Interviewer: The target is a carrier domain-containing protein from Mycobacteriales.

Target sequence: MTSHNIAFSEDLDLVFEAIESVATEELPELTPEAEIADLGYSSVQTLEFLTHIEEATGVRLPPRELVRVRTISDLAAVVRTHLTAELAG

Starting binder sequence: MEEYEKVIKKAKDEKVKEGLAILLSSGKNWIEALAEFPSDVFDAFVDFYDAMSIKERKELVRILKKHPDETLEALLKILKKLNQ

Folding the sequences together gives this model.
Amino acid sequence: MTSHNIAFSEDLDLVFEAIESVATEELPELTPEAEIADLGYSSVQTLEFLTHIEEATGVRLPPRELVRVRTISDLAAVVRTHLTAELAG
Amino acid sequence: MEEYEKVIKKAKDEKVKEGLAILLSSGKNWIEALAEFPSDVFDAFVDFYDAMSIKERKELVRILKKHPDETLEALLKILKKLNQ
Repeated sequence: MTSHNIAFSEDLDLVFEAIESVATEELPELTPEAEIADLGYSSVQTLEFLTHIEEATGVRLPPRELVRVRTISDLAAVVRTHLTAELAG
Repeated sequence: MEEYEKVIKKAKDEKVKEGLAILLSSGKNWIEALAEFPSDVFDAFVDFYDAMSIKERKELVRILKKHPDETLEALLKILKKLNQ
């Protein structure tokens, strides 16, 4: 684990944790390539895990970027982008 | 509390009400539902959601979980009560 991707790995873990925190049924094994649409979550469950991520990171995730998200890694990338932007401010 | 008043005012927008109704009735996850919004509904809903703080977003989720069968009008009444 010597790459500069430790921060993104932490973002992935947070997204996994958030998704698992709102599960009402058994989930398949979560991978970065898993599609969020395949989780079978309602709009409310999805809002809930997104809010978990926002609370944990302190950043707000913009809906205009979220509509392009398909996979867990896509969501983690949005999180990373906004953490980087917050540091610039 | 001033931020809640701004959210409530934006939520009275008929296009925001339509967006909330689609989300609650779609059976799809939030991201998929947003992608299917008419463009004017999407723009209004994004402005509504962007105006909310993280705390306000948590309150919205809590309300929606407690009242999963309520119509948009009932949700707006609940949001107004939270502003009191």

All structures and binding effects here are model predictions, so experiments might show otherwise.

Before I put the binder mutations Ile31 to Val and Phe42 to Ile on the order sheet, do they hurt binding?

Designer: Yes, predicted binding suffers. Ile31 rests against the target's Thr46 and Val67, and Phe42 against its Arg64 and Val67. Neither smaller replacement keeps a steady contact, so either could be responsible. The starting design remains the template.

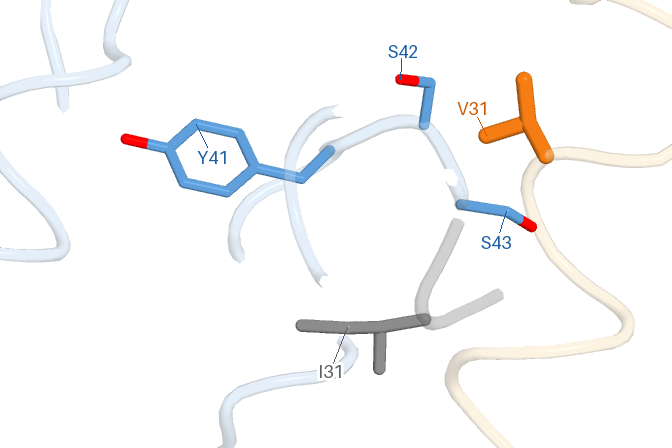
Ile31 to Val near target Tyr41, Ser42 and Ser43 (blue), with the old side chain gray, the new orange, and the old binder overlaid on the new pose. Only one of the repeated predictions is pictured each time, with dashes for its possible hydrogen bonds; a bond that most other predictions lack is treated as absent in the text.

Interviewer: Is Trp30 to Phe something I'd regret ordering?

Designer: No, it improves predicted binding. In the binder's third helix, Phe keeps tryptophan's contacts with target Ser43, Thr46, Leu47 and Leu50, giving up Pro63 and Leu66. The smaller ring may sit more comfortably on this largely nonpolar patch. This becomes the template.

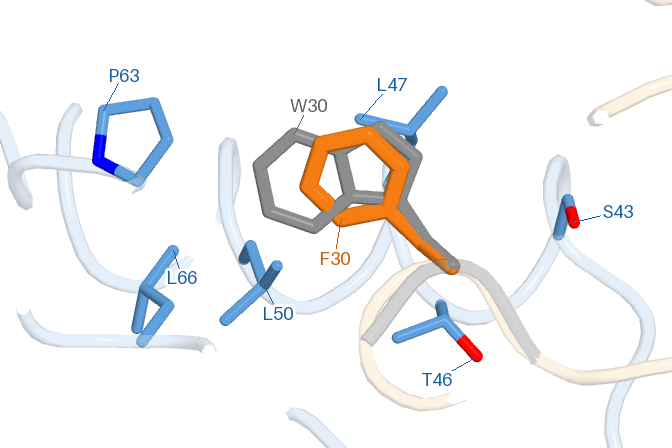
Trp30 to Phe among target Ser43, Thr46, Leu47, Leu50, Pro63 and Leu66.

Interviewer: Is Leu23 to Phe with Lys28 to Gly a gain or a loss?

Designer: A predicted loss. Phe23 adds contact with target Leu47, while Gly28, in a loop, keeps the backbone-to-backbone hydrogen bond to target Ser43 but loses another bond to it. Either bulk or loop flexibility might be the cost.

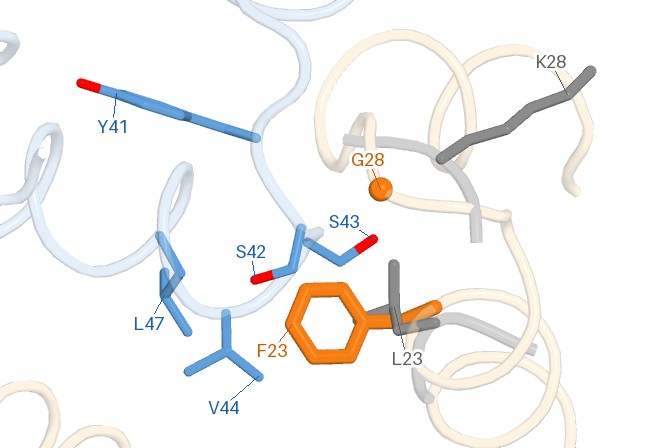
Leu23 to Phe and Lys28 to Gly near target Ser43 and Leu47.

Interviewer: Does Asn29 to Ser make this binder stickier?

Designer: No, it's modelled as about equally sticky. Serine still touches target Thr46 and adds a backbone hydrogen bond with target Tyr41, without evident benefit. The template stays.

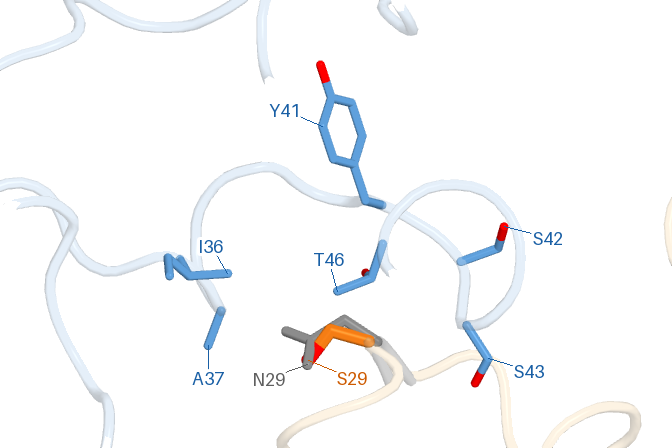
Asn29 to Ser beside target Tyr41 and Thr46.

Interviewer: Before I order Phe30 to Lys with Asp43 to Ala, do they hurt binding?

Designer: Yes, predicted binding suffers badly. Lys30 only grazes the target, abandoning its Leu47 and Leu50, and Ala43 cannot form the salt bridge to target Arg64. A charge probably suits the leucine patch poorly, though both mutations remove interactions.

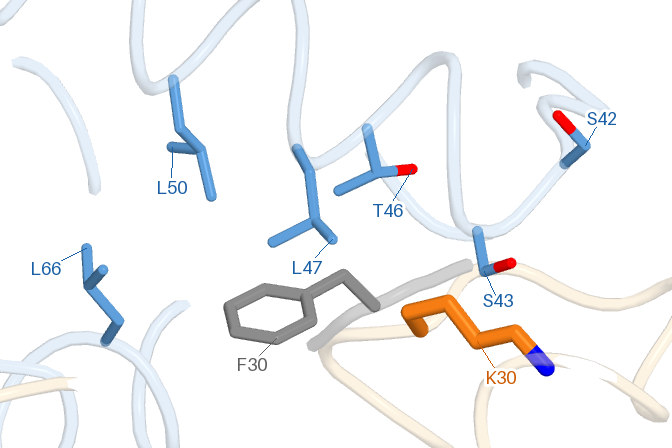
Phe30 to Lys near target Thr46, Leu47 and Leu50.

Interviewer: Would I regret Val61 to Thr?

Designer: Not really; computed binding is about unchanged. Threonine has valine's branched shape and likewise lies against target Leu47 and Glu48. The template keeps valine.

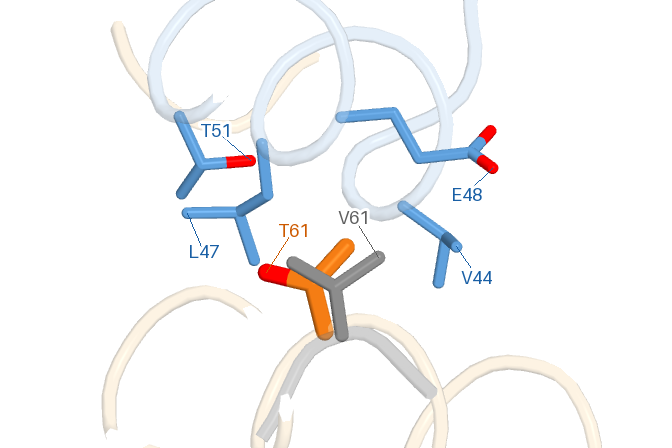
Val61 to Thr beside target Leu47 and Glu48.

Interviewer: In your view, is Glu32 to Met a gain or a loss?

Designer: A wash, by prediction. Both side chains lean on target Ala37, a contact that apparently needs no charge.

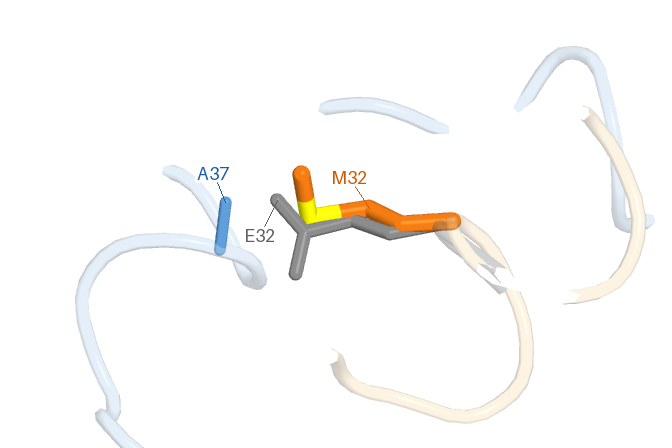
Glu32 to Met beside target Ala37.

Interviewer: Does Leu23 to Phe alone make it stickier?

Designer: No, it's predicted to be less sticky. The ring reaches target Leu47, but the backbone hydrogen bond to target Ser43 goes. That bond survives in the earlier pairing, which also loses, so awkward bulk may be the better explanation.

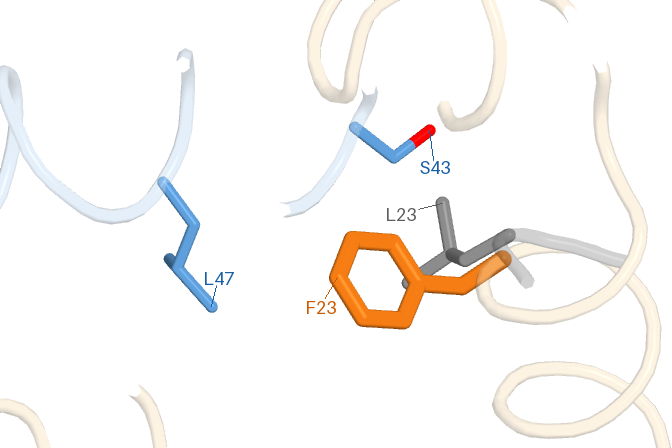
Leu23 to Phe beside target Ser43 and Leu47.

Interviewer: Before I order Leu23 to Gln with Tyr49 to Leu, does binding suffer?

Designer: Yes, in the predictions. Gln23 hydrogen-bonds to target Ser43, but binder Lys28 loses its bonds there. Leu49 keeps target Pro63 and gains a backbone bond to Arg60, yet lets go of Leu47. Either site could matter.

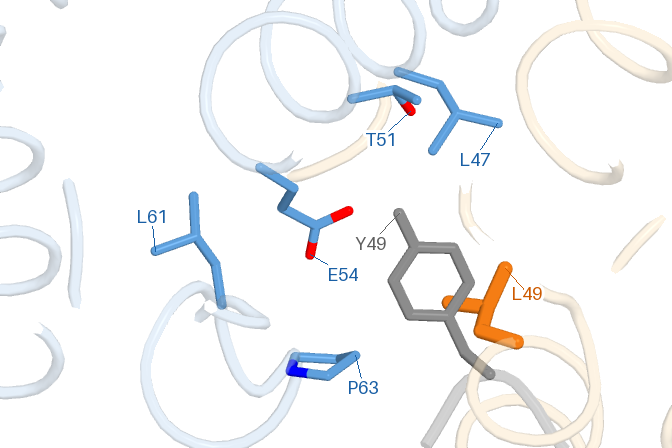
Tyr49 to Leu near target Leu47 and Pro63.

Interviewer: Would I regret Glu32 to Leu with Tyr49 to Lys?

Designer: Probably; predicted binding gets far worse. Leu32 still touches target Ala37. Lys49 trades target Leu47 for a salt bridge to Glu54 and a hydrogen bond to Leu61's backbone. I suspect these cannot replace aromatic packing, though the lysine isn't tested alone.

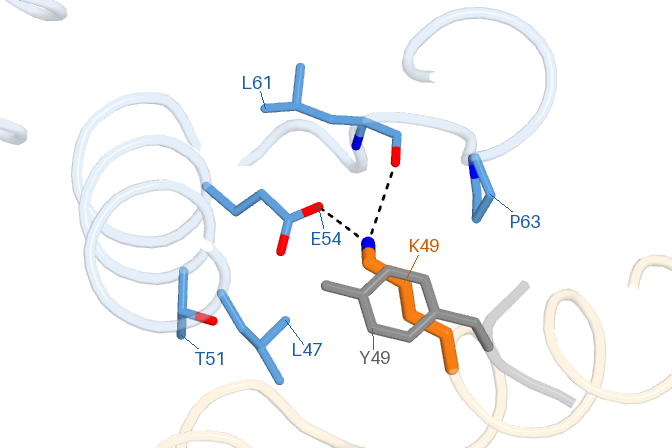
Tyr49 to Lys near target Leu47, Glu54 and Leu61.

Interviewer: Is Ile31 to Val with Asp43 to Glu a gain or a loss?

Designer: Seemingly neither, as modelled. Val31 shifts from target Val69 to Leu66 and Val67, and Glu43 preserves the salt bridge to target Arg64. That casts suspicion on Phe42 to Ile in the first variant, although the template differs.

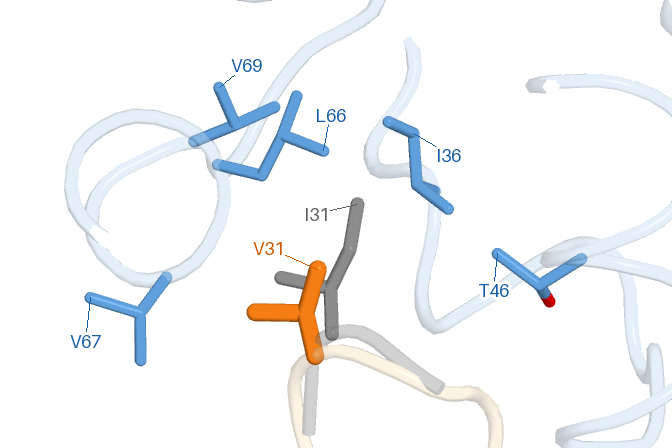
Ile31 to Val near target Leu66, Val67 and Val69.

Interviewer: Does Tyr49 to Leu alone make it stickier?

Designer: No, less sticky by prediction. Leucine gains a backbone hydrogen bond to target Arg60 but loses the ring's contacts with Leu47 and Pro63. Every replacement here loses target Leu47, suggesting that tyrosine's reach matters.

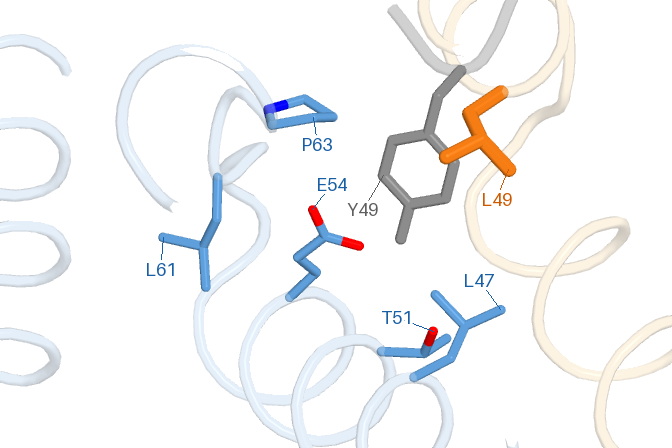
Tyr49 to Leu with target Leu47, Leu61 and Pro63.

Interviewer: Before Asp43 to Gln goes on the order sheet, does it hurt binding?

Designer: No, it's predicted to be essentially neutral. The salt bridge to target Arg64 becomes a hydrogen bond, which apparently suffices.

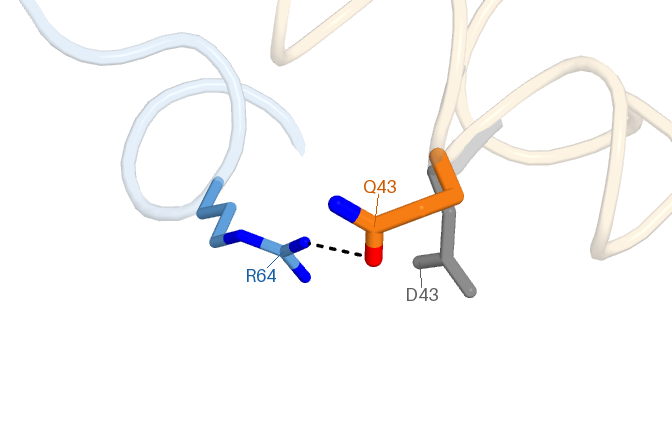
Asp43 to Gln beside target Arg64.

Interviewer: Is Leu23 to Ala with Val61 to Asn something I'd regret?

Designer: Not really; expected binding is about unchanged. Ala23 sheds packing against target Ser43 but keeps its backbone bond. Asn61 leaves target Glu48 and hydrogen-bonds to Thr51 and Leu47's backbone, perhaps compensating.

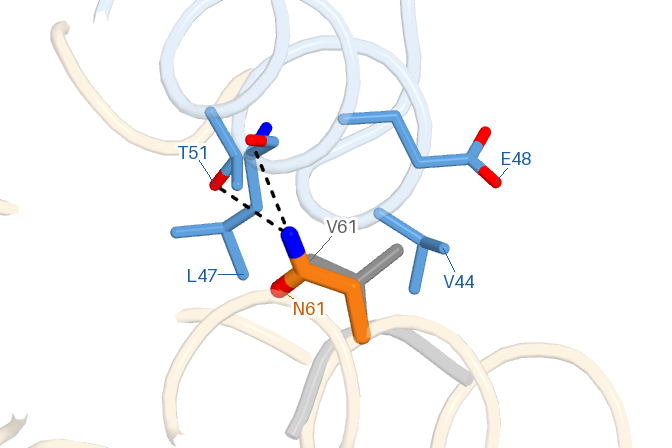
Val61 to Asn near target Leu47, Glu48 and Thr51.

Interviewer: Would you call Ala35 to Glu with Asp47 to Ser a gain or a loss?

Designer: A predicted wash. Position 35 only brushes target Val67 either way, and Ser47 gives up a faint contact with target Arg64. Both positions look peripheral.

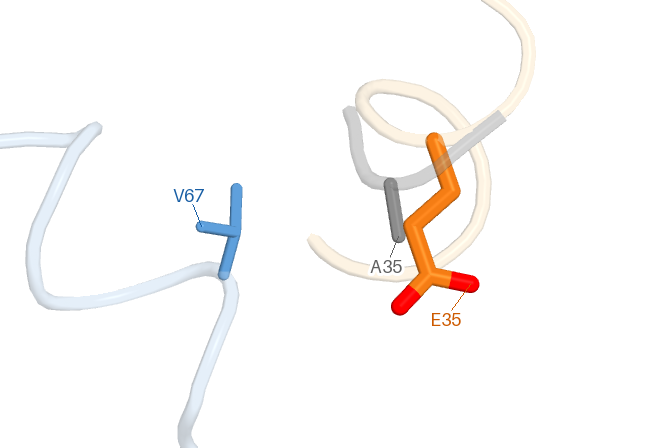
Ala35 to Glu near target Val67.

Interviewer: Do Asp47 to Tyr and Asp50 to Phe make it stickier?

Designer: No, far less sticky, as computed. Tyr47 finds no steady partner. Phe50 replaces a backbone hydrogen bond to target Arg60 with packing against Arg60, Pro62 and Pro63, while binder Tyr49 loses target Leu47. The added bulk may unsettle its neighbours.

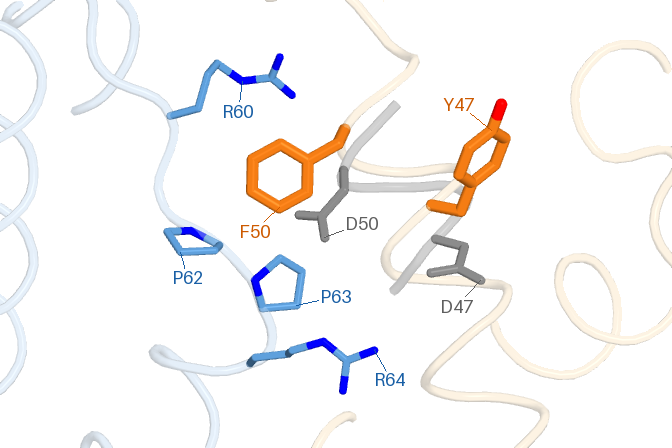
Asp47 to Tyr and Asp50 to Phe near target Arg60, Pro62, Pro63 and Arg64.

Interviewer: Before I order Leu60 to Phe with Pro68 to Gln, do they hurt binding?

Designer: No, they're actually predicted to help. Neither original residue has a steady target contact; now Phe60 grazes target Leu47 and Gln68 target Val44. Such light contacts explain little, though removing proline might steady the binder's fifth helix. Both mutations join the template.

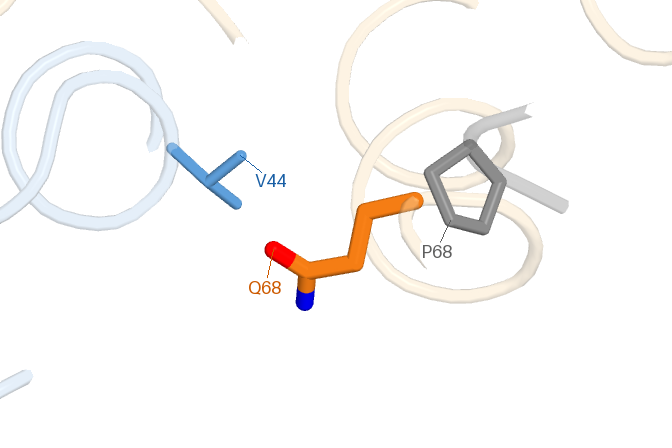
Pro68 to Gln near target Val44.

Interviewer: Would I regret Phe30 to Arg?

Designer: Probably; modelled binding gets far worse. Arginine merely skims target Tyr41, Ser43 and Thr46, losing the ring's hold on Leu47 and Leu50. As with lysine, a flexible, charged side chain seems ill suited to this patch.

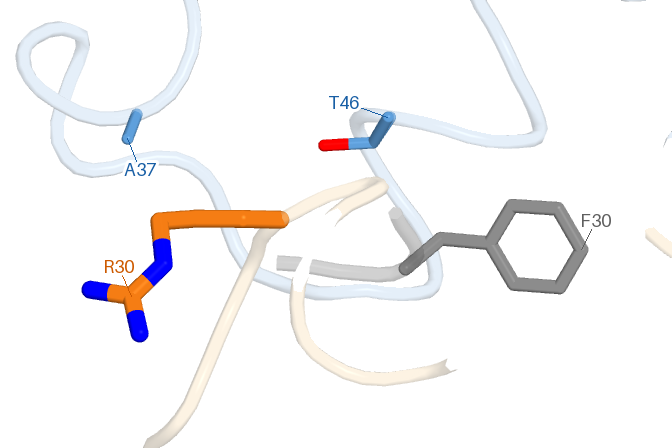
Phe30 to Arg near target Ala37 and Thr46, with the old binder overlaid on the new pose.

Interviewer: Is Asn29 to Ser with Leu82 to Glu a gain or a loss?

Designer: A predicted gain, and both join the template. Ser29 again adds a backbone bond with target Tyr41, and binder Phe30's backbone bond moves from target Ser43 to Thr46. Position 82 has no steady target contact either way. Since serine alone is neutral on the earlier template, the contacts don't settle the cause.

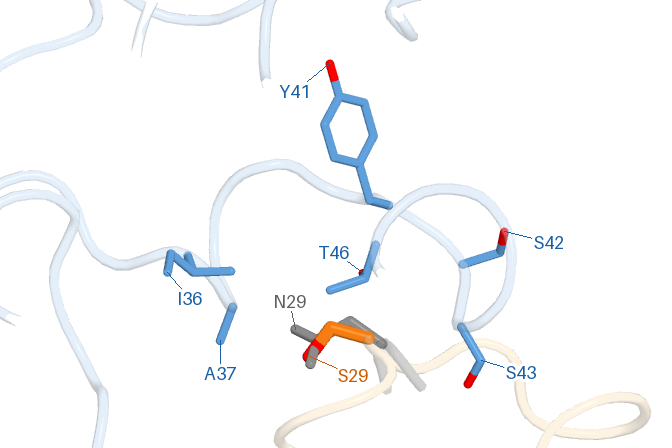
Asn29 to Ser near target Tyr41, Ser43 and Thr46.

Interviewer: Which design comes out best?

Designer: The one carrying Asn29 to Ser, Trp30 to Phe, Leu60 to Phe, Pro68 to Gln and Leu82 to Glu. It is predicted to bind far better than the start, with a confidently modelled interface.

Its sequence: MEEYEKVIKKAKDEKVKEGLAILLSSGKSFIEALAEFPSDVFDAFVDFYDAMSIKERKEFVRILKKHQDETLEALLKILKKENQ

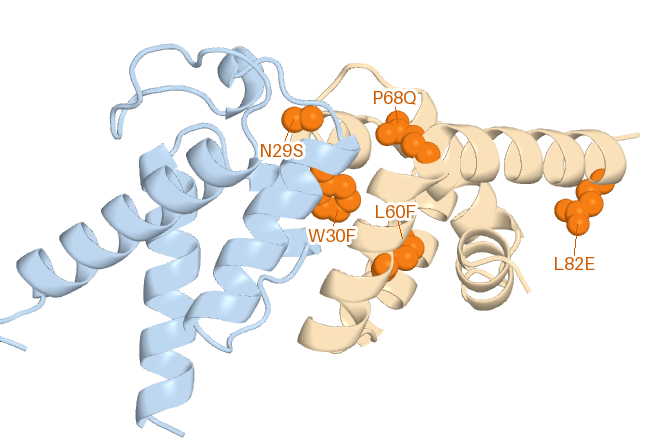
The final complex, with the target pale blue, the binder pale orange and side chains that differ from the start as orange spheres.

Interviewer: What does this target want from a binder?

Designer: The predictions favor aromatic packing around its Leu47: binder Phe30, which also covers target Thr46 and Leu50, and binder Tyr49, which spans to target Pro63. Binder Phe42, against target Arg64 and Val67, is probably worth keeping too.

Around that core, the binder's loop at 28 and 29 makes backbone bonds to target Ser43 and Tyr41. Its Arg57, Lys58 and Lys65 pair with target Glu54, Glu55 and Glu48, though no variant tests them. Binder position 43 accepts Asp, Glu or Gln opposite target Arg64, and position 61 tolerates small polar side chains.

The predictions disfavor a positive charge at binder position 30, losing the ring at 49, phenylalanine at 23, and aromatics at 47 and 50 together.